Side-chain replacements in a minibinder against a CdvA-like coiled-coil protein

The target was a CdvA-like coiled-coil domain-containing protein from Sulfolobaceae, possibly a single domain of it. Its site comprised two helical stretches, bearing both small and charged side chains, and the loop between them.

Target sequence: MTKELTPLERLQLMIPGYRGYKTKDLIRQDDFLIRSSVKNKLELTLNKIAEVEAQIASSSPFSPELKKLETLASKIRTVIGDVASAQGGGADVYSRWKVTVEALDEIVKNDLDMVTVAEEVYNSLSSGKVEDVSLKIDQLKKIISKRQQLFFPPEYR

Starting binder, 92 residues: SGLSKEEQSELLARVLGKVIRALQGAFNQVEEVEDKVIFLRIIVRIYKYMLSEAEKIDPKSQLVKDTKKSIKEHEALLAVWEKKWAAIQAAQ

The predicted pose of the binder on its target:
């Protein structure tokens, strides 16, 4: 039946204004919306880490948990940098190259995965171990890396 | 709770200020460069968290202004110590 949402429809609920790269002038806008959404979620995750660090440091500033949390935070900051520099398509996206309908579907699916995993990183901090959050960050890194390739025509990859 | 914006800002500053002072003490006690960098990174992160919360309460408050200044000062100090740590790692 029709209750199951497409990847594009799911992203549009999560990120108002996302349109799925349907025209050249929307490519830059959608790329910005996706990267900003992921960056913001990771920054919220850093705020949660700061809350936990504050609670621990108030009574136990030498707790080894502070170093574990700092290591996780450093990893998240690296991913924030990666996503900020992972501008979709670069010169090729804004050139005269045309993206096929099939390529757009793949980009949209990858964007949904990226936003979904970023949400999972944020949510898992509240209920999971640092190691579990770290694994989800590794997953997110892979999705970001794949994204850069999806905006290039195959002949330029 | 019926706390005014001023009362909310004061409570935030008192709670996180205590945490920051404890971390500054830890920074002063450790001798290893790597440990000093770790504590400064945490201090900067907590200041940035305090800024985010202070802006939700009142973006024009003195606390927002003071916190921005403290972040700038601690980021400068962190940069000095991060250069020291990078030099040690390069020598290894």
């Amino acid at each position: 039946m029709t209750k199951e949402l497409t990847p594009l429809e799911r992203l549009q609920l999560m990120i108002p204004g996302y349109r799925g790269y349907k025209t050249k002038d929307l490519i830059r806008q959608d790329d910005f919306l996706i990267r900003s959404s992921v960056k913001n979620k990771l920054e919220l995750t850093l705020n949660k880490i700061a809350e936990v660090e504050a609670q621990i440091a108030s009574s136990s500033p030498f707790s080894p948990e502070l170093k574990k949390l700092e290591t996780l935070a450093s990893k998240i900051r690296t991913v924030i940098g990666d996503v900020a520099s992972a501008q979709g398509g670069g010169a090729d996206v804004y050139s005269r190259w045309k993206v096929t309908v099939e390529a757009l579907d793949e980009i949209v699916k990858n964007d949904l995965d990226m936003v979904t995993v970023a949400e999972e990183v944020y949510n898992s901090l509240s209920s999971g171990k640092v190691e579990d959050v770290s694994l989800k960050i590794d997953q997110l890194k892979k999705i970001i890396s794949k994204r850069q390739q999806l905006f290039f025509p195959p002949e330029y990859r | 709770s019926g706390l005014s914006k001023e009362e909310q800002s004061e409570l935030l500053a008192r709670v996180l200020g205590k945490v920051i002072r404890a971390l500054q003490g830890a920074f002063n006690q450790v001798e290893e460069v790597e440990d000093k960098v770790i504590f400064l990174r945490i201090i900067v992160r907590i200041y940035k968290y305090m800024l985010s919360e202070a802006e939700k309460i009142d973006p024009k408050s003195q606390l927002v202004k003071d916190t921005k200044k403290s972040i700038k000062e601690h980021e400068a100090l962190l940069a000095v110590w991060e250069k020291k740590w990078a030099a040690i790692q390069a020598a290894q």

All structures and outcomes described here were computed, not measured. Each step altered the incumbent, the best design up to that point, and replacements were carried forward only where stated.

1. Binder helix 1 received L23P and A26Y, where L23 had rested on target A57 and A26 on target F62. The pair was predicted to weaken binding. No reliable pose emerged; proline may have disrupted the helix, or tyrosine crowded the target loop.

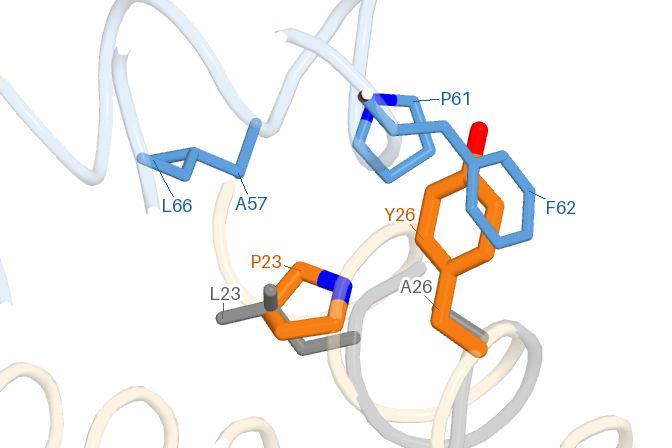
L23P and A26Y overlaid on the incumbent's pose near target A57, P61 and F62, with old side chains gray, new ones orange and target residues blue. In every panel, a dashed line is a polar contact in that particular model; the description keeps to bonds found in a majority of the models.

2. V19L enlarged a helix 1 residue that touched target A54. Predicted binding was weaker. The variant could not be placed with confidence, perhaps because there was little room for a longer side chain.

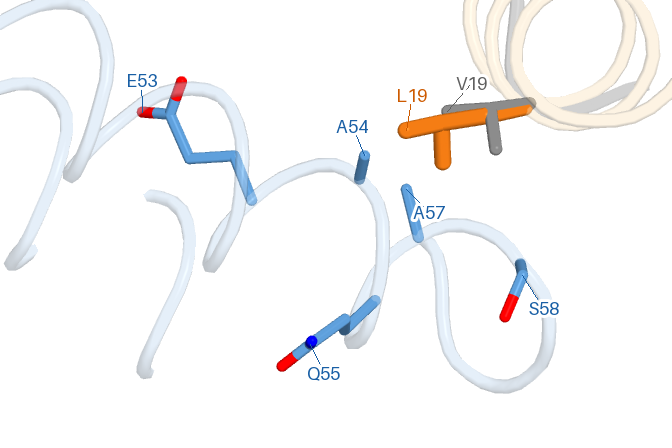
V19L overlaid on the incumbent's pose near target A54, A57 and S58.

3. L23F put an aromatic ring in place of the leucine against target A57. This was expected to reduce affinity. The arrangement of the complex was uncertain, but a rigid ring may have fitted poorly beside that alanine.

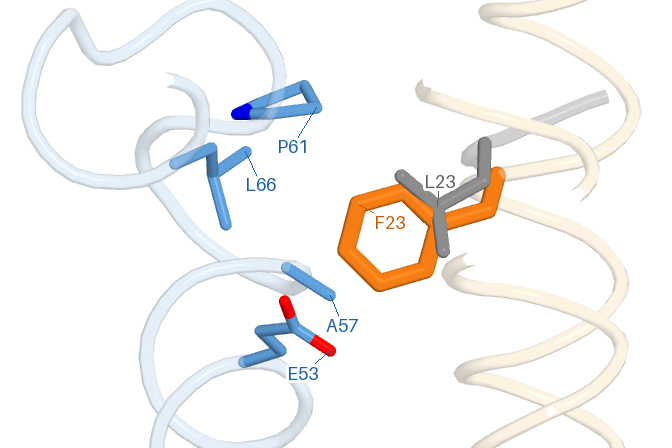
L23F with target A57, P61 and L66.

4. L23W introduced a larger ring at the same contact with target A57. The predicted effect was negative. Again no dependable pose resulted, consistent with a space unsuited to aromatic bulk.

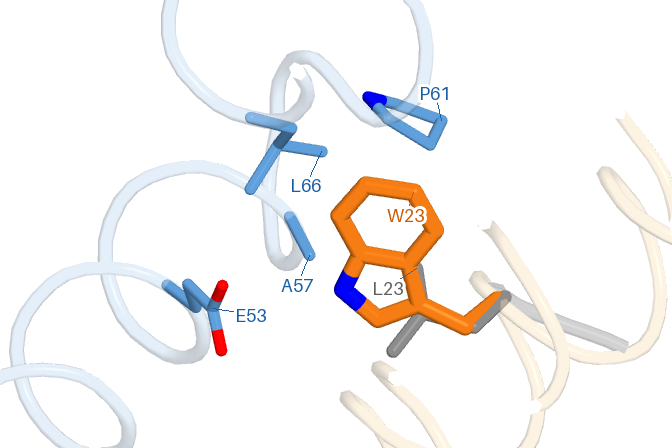
L23W overlaid on the incumbent's pose near target A57, P61 and L66.

5. D35N and R41P altered helix 2, where D35 had no steady partner and R41 lay against target E70. The variant was predicted to bind more weakly. Its placement was unresolved. Proline, which cannot donate a backbone hydrogen bond, was a plausible cause, although it was not tested alone.

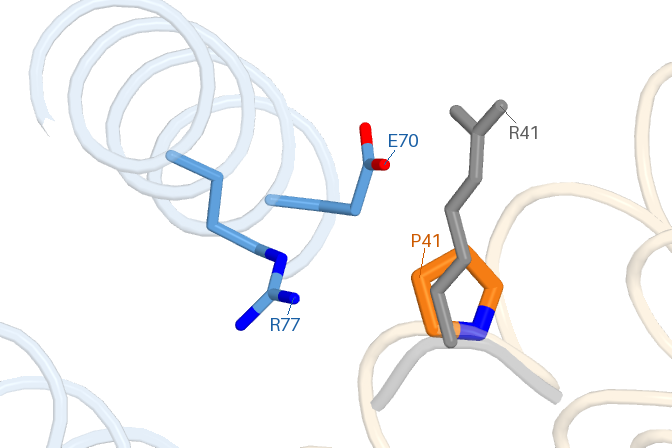
R41P with target E70 and R77.

6. I42M replaced a helix 2 isoleucine that packed against target E53 and L66. It was predicted to weaken binding. With no trustworthy pose, a preference for isoleucine's compact, branched shape remained an inference.

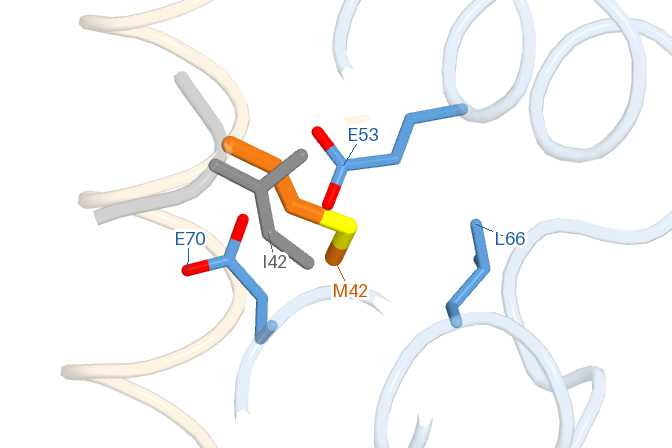
I42M with target E53, L66 and E70.

7. D35Q and Y49H were combined in helix 2; D35 lacked a steady contact, while Y49 touched target N47 and A50. Predicted binding was essentially unchanged. Q35 remained unengaged, H49 met target A50 and E51, and binder R41 lost contact with target E70. The histidine ring may have substituted adequately for tyrosine's.

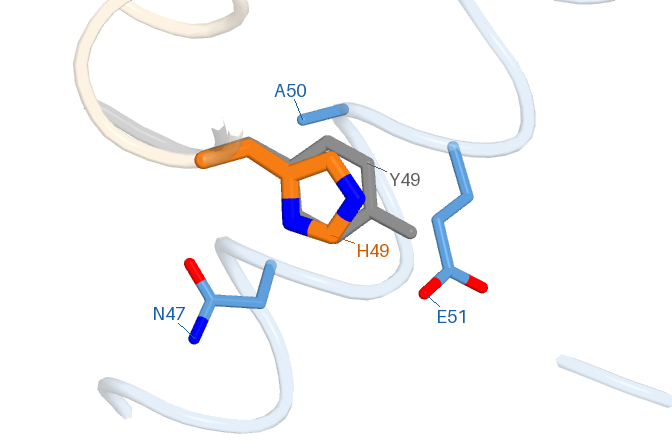
Y49H with target N47, A50 and E51.

8. I42R and R45V moved an arginine along helix 2. I42 had touched target E53 and L66, while R45 had formed salt bridges with target E53 and E70, packed against I49, A50 and A73, and approached the like-charged R77. The pair was expected to reduce affinity. No clear binding mode was obtained; losing the bridges or placing charge beside target L66 could each have contributed.

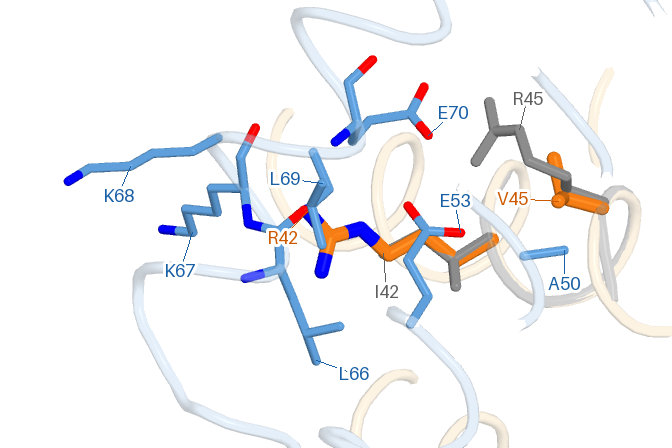
I42R and R45V overlaid on the incumbent's pose near target A50, E53, L66 and E70.

9. R41V and Y49M replaced the arginine against target E70 and the tyrosine against target N47 and A50. The predicted effect was negative. The pose was unreliable, so removal of the charge and removal of the ring both remained possible causes.

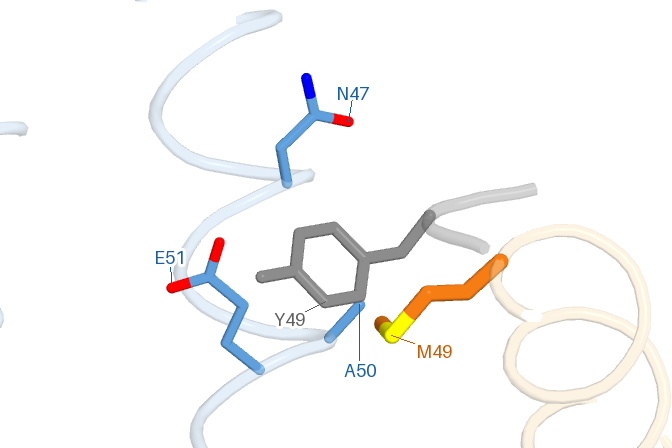
Y49M with target N47, A50 and E51.

10. S52Y enlarged a helix 2 serine that only grazed target N47. The replacement was predicted to strengthen binding and was carried forward. Y52 packed against target L44 and N47, and binder R41 gained a salt bridge with target E70. The ring probably covered surface beyond serine's reach.

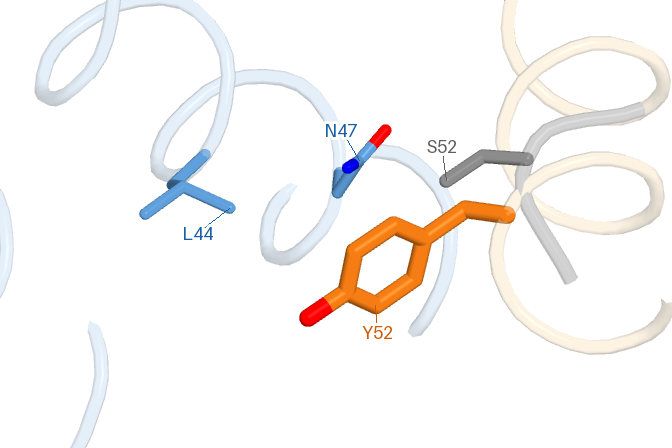
S52Y with target L44 and N47.

11. Q29L in helix 1 and F39Y in helix 2 changed residues that both touched target F62. The variant was predicted to bind far more tightly and became the incumbent. L29 stayed against F62, while Y39 packed against target P61 and hydrogen-bonded to its backbone. Leucine plausibly suited the nonpolar ring, and tyrosine supplied a hydroxyl that phenylalanine lacked, but their contributions were not separated.

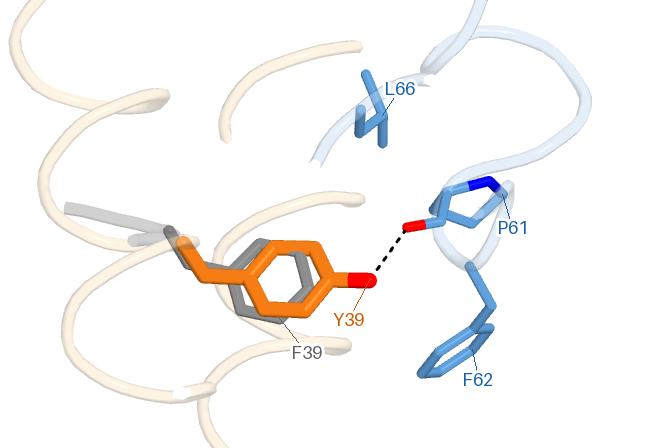
F39Y with target P61, F62 and L66.

12. L23M placed an unbranched chain where leucine met target A57. Predicted binding was much weaker. M23 reached target P61 as well as A57, but binder V19 and I46 lost contact with target S58 and E53, respectively, and binder R41 lost its salt bridge. Methionine may have shifted the seating of both helices.

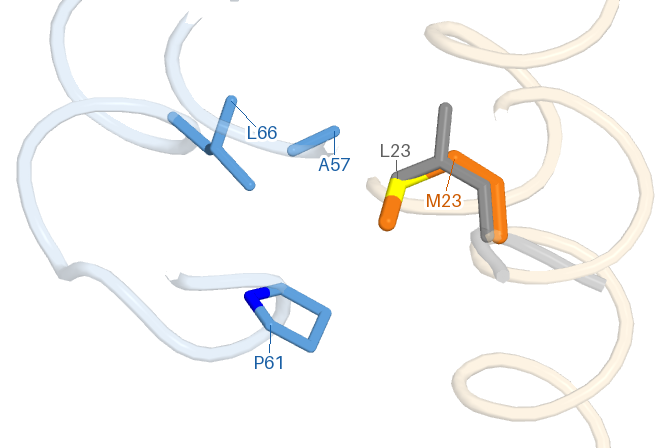
L23M with target A57, P61 and L66.

13. A13G changed a helix 1 residue without a steady target contact, and I38T a helix 2 residue lying against target K67 and E70. Together they were expected to reduce affinity greatly. G13 stayed unengaged, and T38 retained only E70. Reduced packing or glycine's tendency to loosen helices might have been responsible.

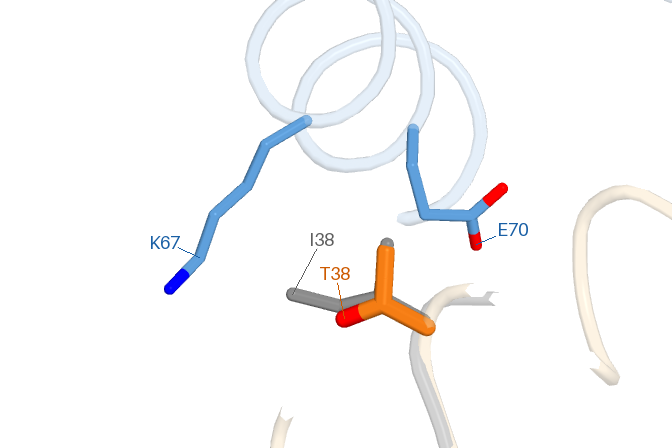
I38T with target K67 and E70.

14. Y52Q exchanged the ring against target L44 and N47 for an amide. The predicted effect was strongly negative. Q52 hydrogen-bonded to target N47, as did binder Y49 to target E51, but the L44 contact vanished and binder R45 left target A73. The new hydrogen bonds apparently could not compensate for lost nonpolar packing.

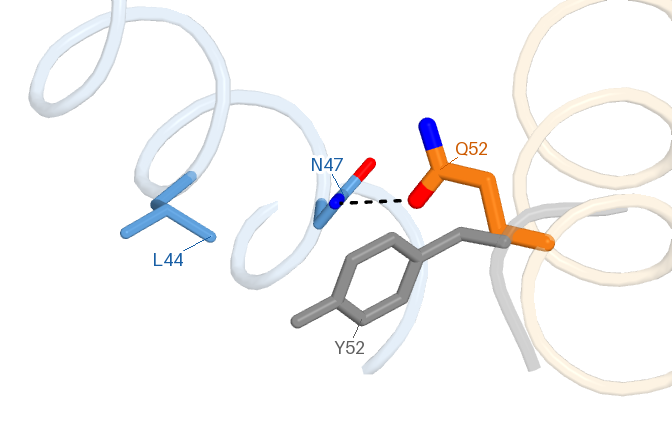
Y52Q with target L44 and N47.

15. L16F altered a helix 1 leucine that only brushed target A54. Predicted affinity stayed about level. F16 found no steady partner, suggesting a peripheral position, while binder V19 and Y52 lost contact with target S58 and N47, respectively.

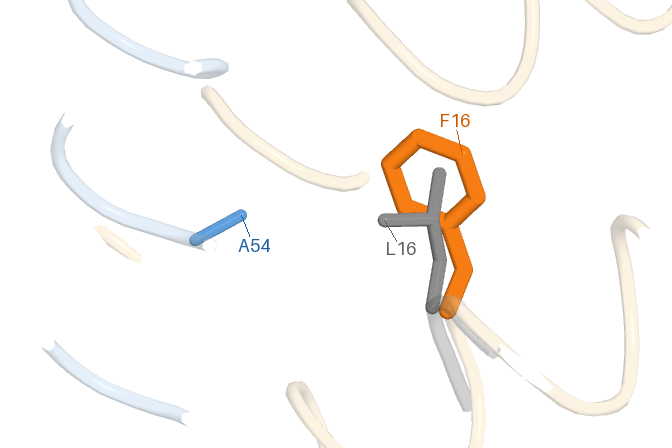
L16F with target A54.

16. V19G removed the side chain that lay against target A54 and S58. It was expected to enhance affinity and was retained. The G19 backbone hydrogen-bonded to S58; binder K18 and A22 gained contacts with target S58 and P61, respectively; and binder D35 formed a salt bridge with target K67. Glycine probably allowed a closer approach, consistent with the result for leucine in step 2.

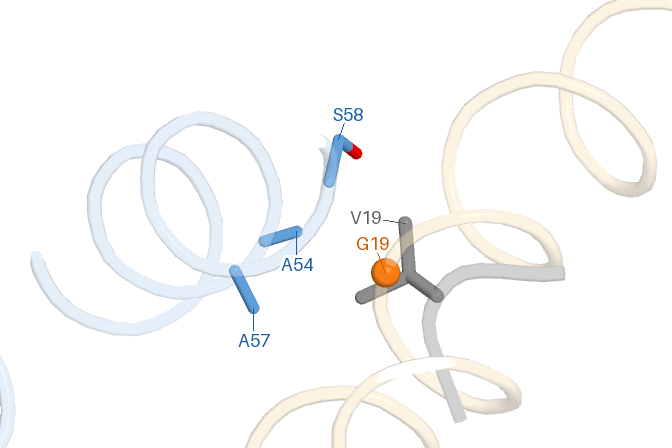
V19G with target A54, A57 and S58.

17. A22M lengthened the helix 1 residue against target P61. The predicted effect was neutral. M22 touched target A57, S58 and P61, and binder R45 reached target L46, but the hydrogen bond from binder G19 disappeared. The gains and the loss may have cancelled.

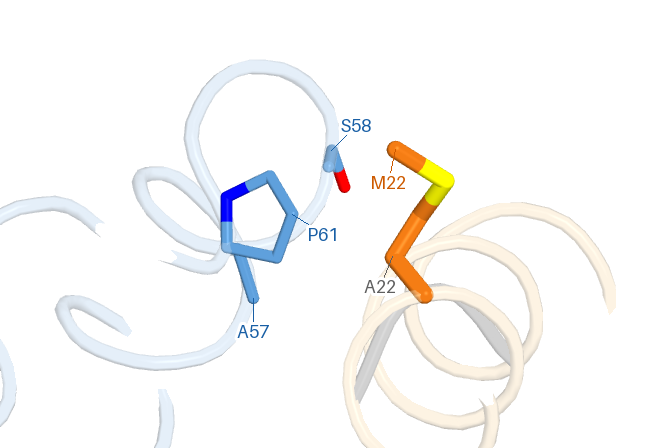
A22M with target A57, S58 and P61.

18. I38T was paired with Y49F; I38 had touched target K67 and E70, and Y49 target N47, A50 and E51. Predicted binding scarcely changed. F49 kept those partners, suggesting that the hydroxyl was dispensable, while T38 kept only E70 and binder G19 lost its hydrogen bond. The contrast with step 13 cast suspicion on A13G, although both the incumbent and the accompanying replacement differed.

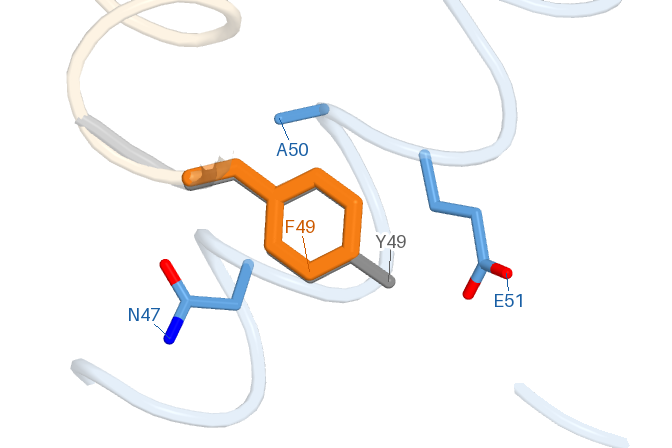
Y49F with target N47, A50 and E51.

The best design overall came from step 16 and carried V19G, Q29L, F39Y and S52Y. It had a confidently modelled interface and was predicted to bind far more tightly than the start.

Final binder: SGLSKEEQSELLARVLGKGIRALQGAFNLVEEVEDKVIYLRIIVRIYKYMLYEAEKIDPKSQLVKDTKKSIKEHEALLAVWEKKWAAIQAAQ

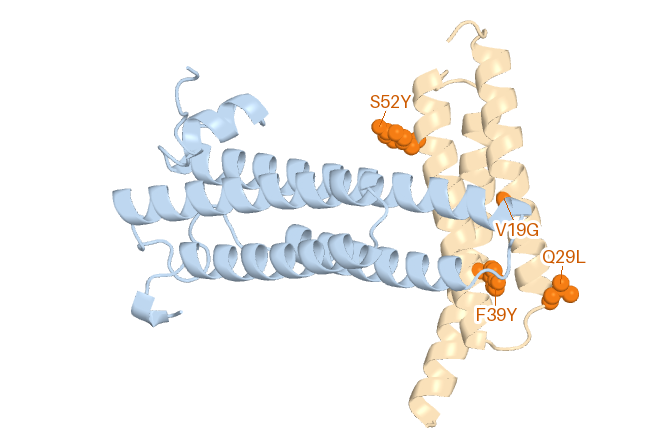
The final complex, with the target pale blue, the binder pale orange and side chains differing from the start as orange spheres.

Along binder helix 1, the predictions favored close, mostly nonpolar contact: glycine at 19 beside target S58, leucine at 23 against A57, and alanine at 26 and leucine at 29 against F62. Binder L29 was favored jointly with Y39 of helix 2, whose hydroxyl could reach the backbone of target P61. Elsewhere on helix 2, they favored isoleucine at 42 against target L66 and tyrosine at 52 over L44 and N47, with several rings apparently acceptable at 49. Complementary charges completed the modelled interface, binder R41 and R45 facing the acidic patch of target E53 and E70, and binder D35 facing target K67, although none was tested alone.

The predictions disfavored leucine at binder position 19, aromatics or methionine at 23, methionine at 42 and glutamine at 52, as well as combinations that put proline into a helix or removed an interface arginine. Extra local contacts brought no predicted benefit when established ones were lost elsewhere.